# A minibinder against LYR motif containing 4

Our target was LYR motif containing 4, from Boreoeutheria.

Target sequence: MAASSRARVLDLYRAMLRESKQFSAYNYRTYAIRKIRDAFRENKNMKDPVEIQALVNKAKRDLEMIRRQVHIGQLYSTDKLIIENQEKPKT

Starting minibinder: MSAEELERMIRESMRDLRRFLREARNDNGGGELSEDDFDFYLFFYRNVIILLIAYRRRRRRRRQ

Predicted starting complex, target first:
Amino acid sequence: MAASSRARVLDLYRAMLRESKQFSAYNYRTYAIRKIRDAFRENKNMKDPVEIQALVNKAKRDLEMIRRQVHIGQLYSTDKLIIENQEKPKT
Amino acid sequence: MSAEELERMIRESMRDLRRFLREARNDNGGGELSEDDFDFYLFFYRNVIILLIAYRRRRRRRRQ
Repeated sequence: MAASSRARVLDLYRAMLRESKQFSAYNYRTYAIRKIRDAFRENKNMKDPVEIQALVNKAKRDLEMIRRQVHIGQLYSTDKLIIENQEKPKT
Repeated sequence: MSAEELERMIRESMRDLRRFLREARNDNGGGELSEDDFDFYLFFYRNVIILLIAYRRRRRRRRQ
């Protein structure tokens, strides 16, 4: 029971890391990845089933949030706005 | 992106912003945001502003 819920939390953290790597802004990408890794480290040994379920629920909401913010960044990238105003030689 | 999609994304992003702020304060025991948390809050805020600008531009086209 707790082991299967813990696997669910780990899968959600992995998904959040995967999505966060798509942030185009370096500072926000590194912040998101750091916060996700810190949350994983803090909670990896959680044993209480009630708290584990709360982690699952929070992680699901956080994943949805990350996907949405990444999507907005891809559609309306600050780098794309800069490119439109001037030519960007690389990166 | 349609005006309807932009409006939905604005609503959902505002919900994200409020939830992020609440949760970040809870992580600090109800205290002030850390400097890094505040910087990321500004990122959310920037994304909301971008959507609002795009939404205003779509409304202008609808009026025409």

Every structure and binding outcome here came from prediction, not measurement.

## The aromatic patch and its surroundings

The first candidate put glutamine in place of the binder's Phe20, which grazed the target's Tyr31, and asparagine in place of Phe43, which lay against the target's Phe23 and Tyr28. It was predicted to bind far less tightly than the starting design, our initial baseline. No reliable bound arrangement emerged. Small polar groups probably covered this aromatic surface poorly, though either substitution could have been responsible.

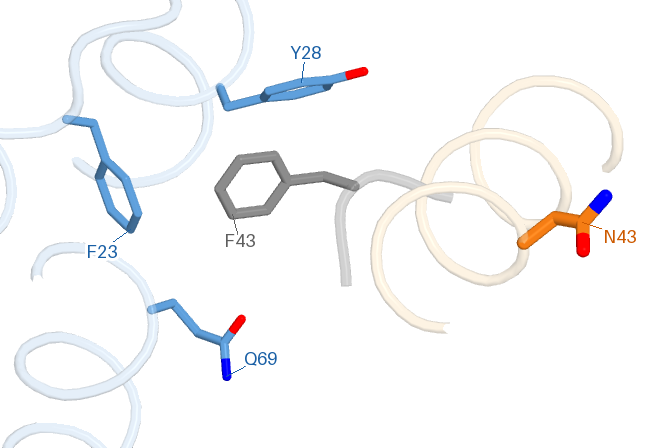
Asparagine in place of Phe43, laid onto the earlier pose near target Phe23, Tyr28 and Gln69, with old side chains gray, new ones orange and target residues blue. Each close-up shows one of several predicted models, with close polar atoms joined by dashes; the text counts only contacts that most of the models share.

Next came histidine in place of Asn47 and isoleucine in place of Leu51. Both original residues touched the target's Ile72, and Asn47 also hydrogen-bonded to its Gln69. Following these substitutions, the modelled complex was much less stable, and its geometry uncertain. A bulkier ring or a branch near the backbone may have spoiled a close fit.

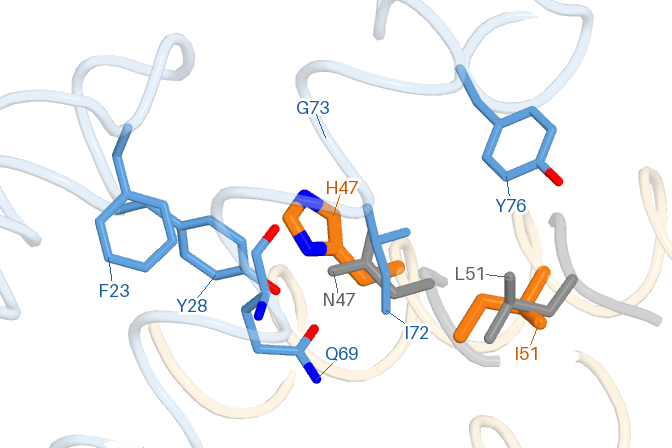
Histidine in place of Asn47 and isoleucine in place of Leu51, near target Gln69, Ile72 and Tyr76.

## The edges of the interface

We then had valine in place of Arg19 and histidine in place of Ala54. Arg19 had formed a salt bridge with the target's Asp62 and a hydrogen bond to its Arg61 backbone, lying against that like-charged residue; Ala54 had touched target Tyr76. With these in place, the binder roughly matched the baseline in prediction. Val19 made no lasting contact, His54 still met Tyr76, and binder Ser13 gained a hydrogen bond to target Gln69. Perhaps Arg19's attractions had been partly cancelled by repulsion. The baseline stayed.

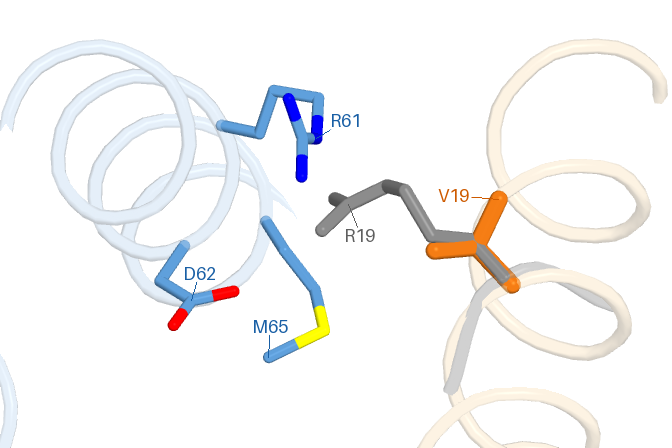
Valine in place of Arg19, near target Arg61, Asp62 and Met65.

## The middle of the second helix

Another candidate had tryptophan in place of Phe43, the partner of target Phe23 and Tyr28, and threonine in place of Asn47, the partner of target Gln69 and Ile72. Against the baseline, it was predicted to be a far poorer binder and could not be placed with confidence. Tryptophan may have been too large, or threonine too short to reach Gln69.

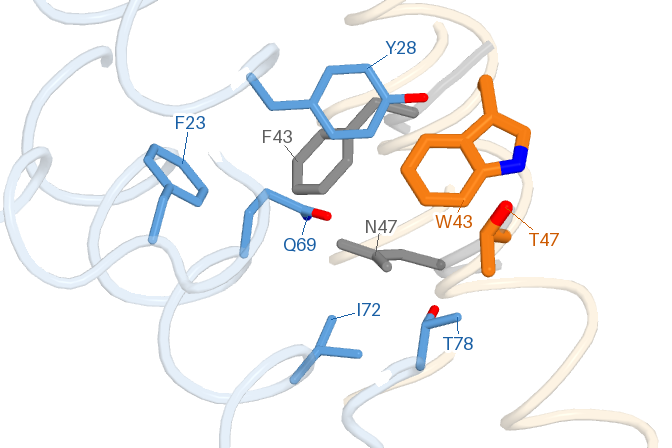
Tryptophan in place of Phe43 and threonine in place of Asn47, laid onto the earlier pose near target Phe23, Tyr28, Gln69 and Ile72.

Then came glutamate in place of Asp37 and isoleucine in place of Phe44. Asp37 had hydrogen-bonded to the target's Tyr31 and paired with its Lys35, while Phe44 had rested on its Met65 and Gln69. This variant was predicted to bind more tightly and became the baseline. Glu37 now simply leaned on Tyr31, and Ile44 touched only Gln69. Elsewhere, binder Ser13 bonded to Gln69 and binder Phe40 reached target Phe23. The smaller residue at 44 may have let the helices settle, but the two substitutions were never separated.

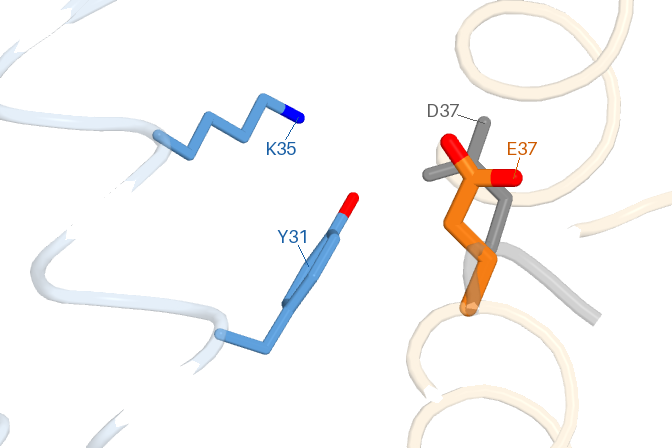
Glutamate in place of Asp37, near target Tyr31 and Lys35.

## The charged rim and the surface around Ile72

We next saw alanine in place of Glu23, which paired with the target's Lys58 while sitting near its Asp62, and glycine in place of Ala54, which touched its Tyr76. Following this change, the computed complex was far less stable, with no dependable pose. Losing a salt bridge could have mattered, as could glycine's tendency to loosen a helix.

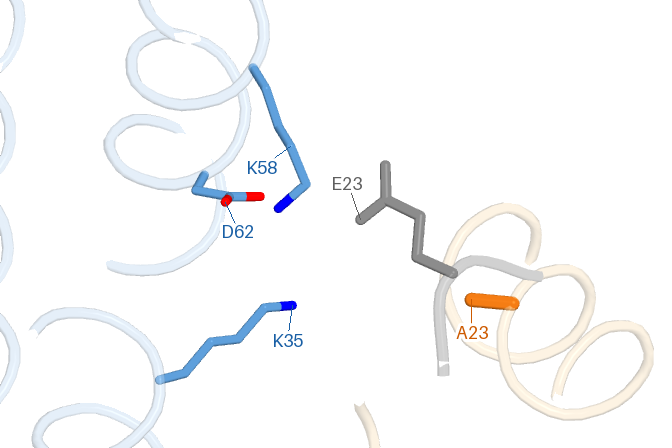
Alanine in place of Glu23, laid onto the earlier pose near target Lys35, Lys58 and Asp62.

The following candidate carried serine in place of Phe43 and glutamate in place of Leu51, whose partners had been the target's Phe23 and Tyr28, and its Ile72, respectively. With these in place, the binder fell far below the baseline in prediction, and its position was unresolved. Two hydrophobic contacts had been handed to polar groups, and burying a charge against Ile72 would likely be costly.

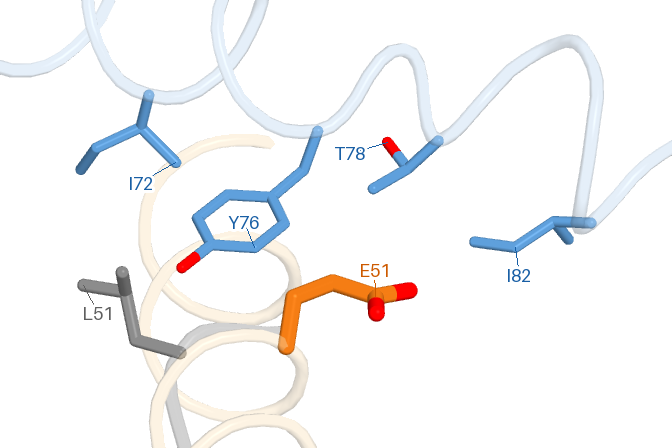
Glutamate in place of Leu51, laid onto the earlier pose near target Ile72, Tyr76, Thr78 and Ile82.

## Around Arg68 and Gln69

Here we had methionine in place of Asp16 and valine in place of Ile50. Asp16 had touched the target's Met65, paired with its Arg68 and hydrogen-bonded to its Gln69; Ile50 had contacted its Tyr76 and Ile82. The pair was predicted to make a much poorer binder, and no trustworthy complex appeared. Methionine could supply neither aspartate's charge nor its strong hydrogen bonding, and valine offered less hydrophobic reach.

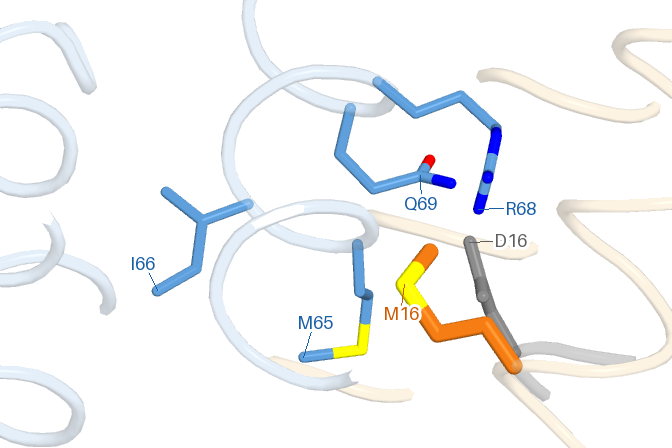
Methionine in place of Asp16, laid onto the earlier pose near target Met65, Ile66, Arg68 and Gln69.

Next was tyrosine in place of both Ser13, which hydrogen-bonded to the target's Gln69, and Glu37, which leaned on its Tyr31. This variant was expected to bind far less tightly than the baseline. Its placement was too uncertain to read contacts from, though crowding by either large ring was plausible.

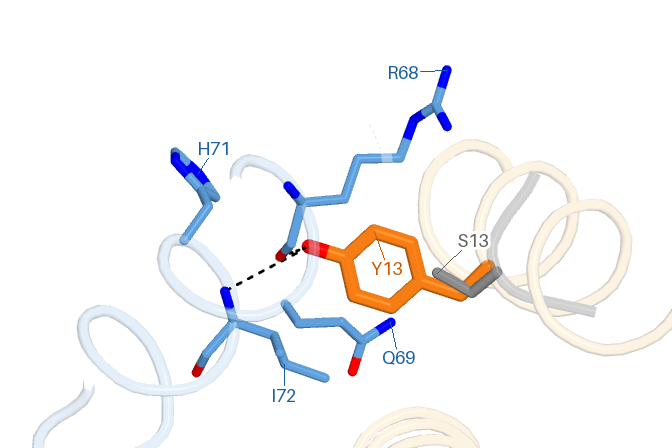
Tyrosine in place of Ser13, near target Arg68, Gln69, His71 and Ile72.

Then we had valine in place of both Glu12, which lay along the target's Arg68 in a salt bridge, and Ile50, which touched its Tyr76 and Ile82. Following these substitutions, the modelled complex was less stable. Val12 still touched Arg68 without the charge pairing, and Val50 kept only Tyr76. Binder Phe40 and Phe43 both lost target Phe23. New contacts, from binder Phe20 to target Met65 and binder Asn47 to the target's Gln69 backbone, apparently did not compensate. Since Val50 allowed a defined pose here, its earlier collapse probably owed something to Met16.

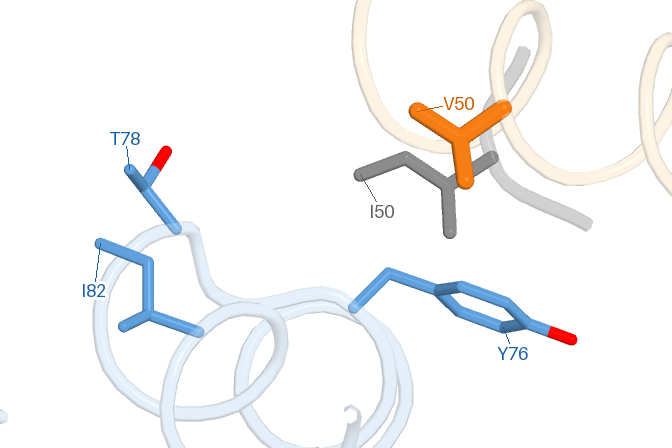
Valine in place of Ile50, near target Tyr76, Thr78 and Ile82.

Another candidate placed leucine in place of Met9, which touched the target's Ile72, and asparagine in place of Ser13, which bonded to its Gln69. With these, the binder about matched the baseline in prediction and was not adopted. Leu9 moved to target Arg68, while Asn13 preserved the hydrogen bond, suggesting that a compact polar group sufficed there.

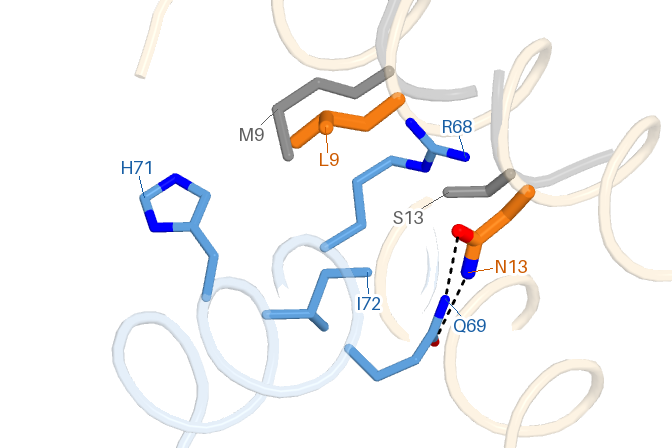
Asparagine in place of Ser13 and leucine in place of Met9, near target Arg68, Gln69, His71 and Ile72.

## Tyr31 and its basic neighbors

We turned to glutamate in place of both Asp27, which had no persistent target contact, and Asp36, which by then only touched the target's Tyr31. Against the baseline, this was predicted to be a better binder, and we carried it forward. Glu27 formed a salt bridge with target Lys35, and Glu36 formed one with target Arg34 while keeping Tyr31. One extra methylene apiece seemed to bring the same charges within reach, though their separate contributions were unknown.

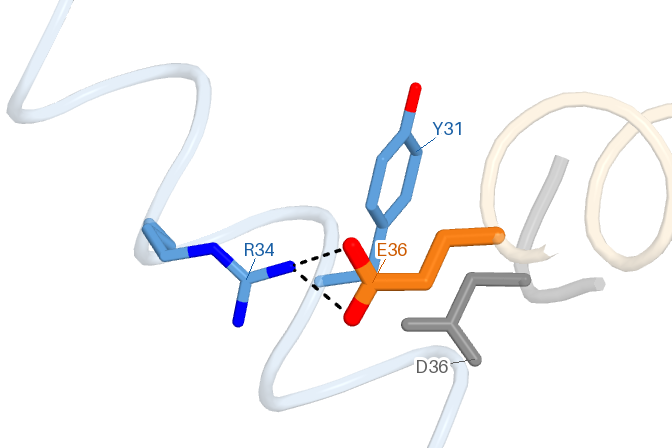
Glutamate in place of Asp36, near target Tyr31 and Arg34.

Next came proline in place of that Glu36, partner of target Tyr31 and Arg34, and tyrosine in place of Phe40, which nestled among target Phe23, Tyr28 and Tyr31. The variant was predicted to bind much less tightly. Pro36 kept Tyr31 but lost the salt bridge, Tyr40 exchanged Phe23 for target Met65, and binder Arg19 lost its bonds to target Arg61 and Asp62. Proline's rigidity or the added hydroxyl may have shifted the binder.

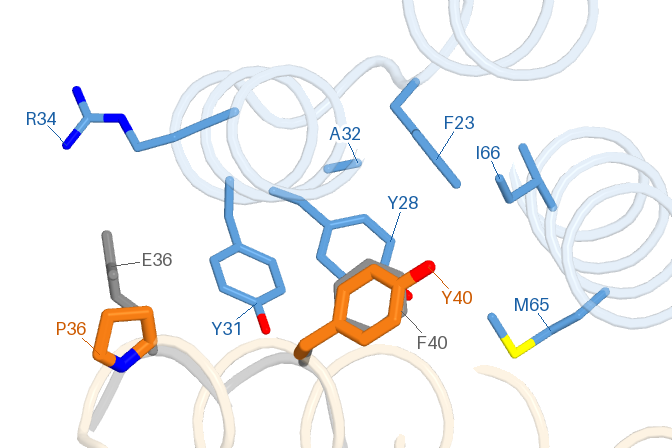
Tyrosine in place of Phe40 and proline in place of Glu36, near target Phe23, Tyr28, Tyr31, Arg34 and Met65.

## Tyr31 and the outer contacts

We then had leucine in place of Met9, against the target's Ile72, and glutamine in place of Glu37, against its Tyr31. Following this change, the computed complex was about equally stable, so the baseline stood. Leu9 again met target Arg68, Gln37 retained Tyr31, and binder Phe40 added target Met65. Position 37 apparently did not need a charge.

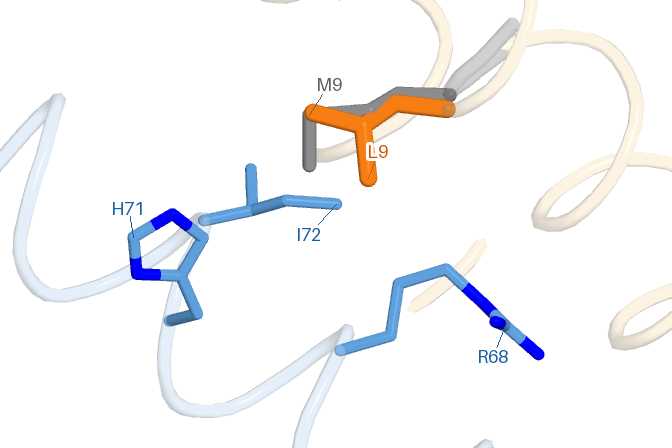
Leucine in place of Met9, near target Arg68, His71 and Ile72.

Then came tyrosine in place of Glu37, Tyr31's neighbor across the interface, and leucine in place of Ile50, which now touched the target's Tyr76 and Leu81. With these in place, the binder was predicted to underperform the baseline badly. Tyr37 still met target Tyr31, Leu50 lost Leu81, and binder Phe43 and Asn47 gained contacts with target Gln69. Those changes hardly explained so large a drop, although both candidates containing Tyr37 had fared poorly.

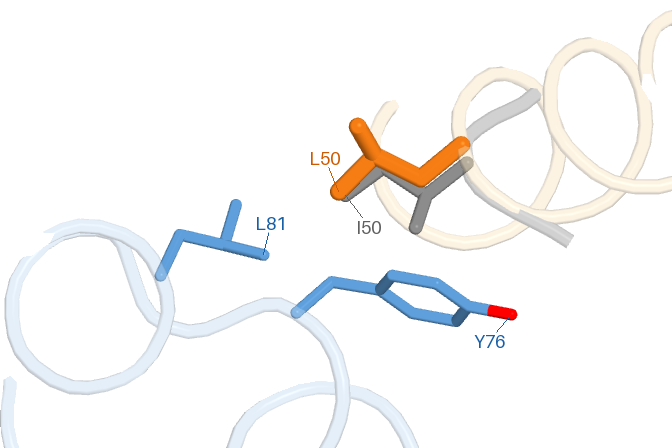
Leucine in place of Ile50, near target Tyr76 and Leu81.

The next candidate had tyrosine in place of Phe20, which only brushed the target's Tyr31, and glutamine in place of the binder's Arg58, which had no regular partner. It was predicted to be a better binder and became the baseline. Tyr20 hydrogen-bonded to Tyr31, while Gln58 remained out of contact. The new hydroxyl was the likelier explanation, though removing a positive charge might also have helped against this basic target.

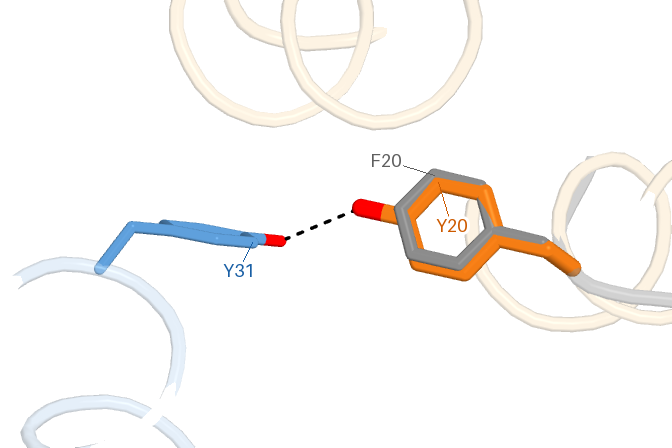
Tyrosine in place of Phe20, near target Tyr31.

We also saw leucine in place of Met9, still against the target's Ile72, with glutamate in place of the binder's Arg62, which had no sustained contact. This variant was expected to bind about as tightly as the baseline and was not kept. Leu9 once more touched target Arg68, and Glu62 found no partner, probably lying too far out to matter.

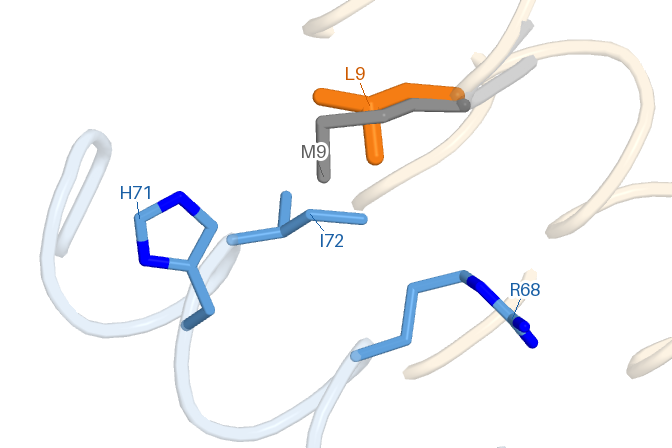
Leucine in place of Met9, beside target Arg68, His71 and Ile72.

## What the target favored

The best design carried Tyr20, Glu27, Glu36, Glu37, Ile44 and Gln58. It was predicted to bind far better than the start, with a confidently modelled interface.

Best design: MSAEELERMIRESMRDLRRYLREARNENGGGELSEEEFDFYLFIYRNVIILLIAYRRQRRRRRQ

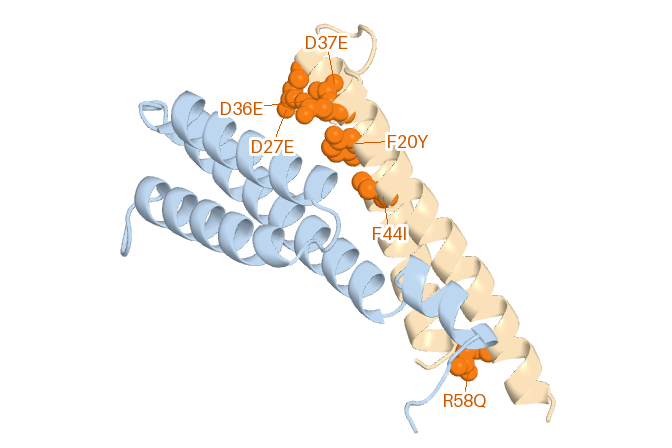
The whole final complex, with the target pale blue, the binder pale orange and side chains that differ from the start as orange spheres.

Because substitutions came in pairs, the lessons for single positions remained inferences. The predictions favored a hydrophobic core: binder Phe40 and Phe43 on the target's aromatic patch of Phe23, Tyr28 and Tyr31, Leu51 on its Ile72, and Ile50 on its Tyr76 and Leu81. Around target Gln69, they favored Ile44 and compact hydrogen-bonding groups at binder positions 13, 16 and 47. At target Tyr31, they favored a hydroxyl from binder Tyr20 and glutamate or glutamine at 37.

Along the rim, the predictions favored acids long enough to meet the target's bases: binder Glu12 and Asp16 for Arg68, Glu23 for Lys58 and Arg61, Glu27 for Lys35, and Glu36 for Arg34. Binder positions 9, 19 and 62 appeared tolerant, and 54 accepted histidine. The predictions went against candidates that removed those acids, reshaped the core or made it polar, replaced Asn47, put tyrosine at 13 or 37, or introduced proline or glycine into the second helix.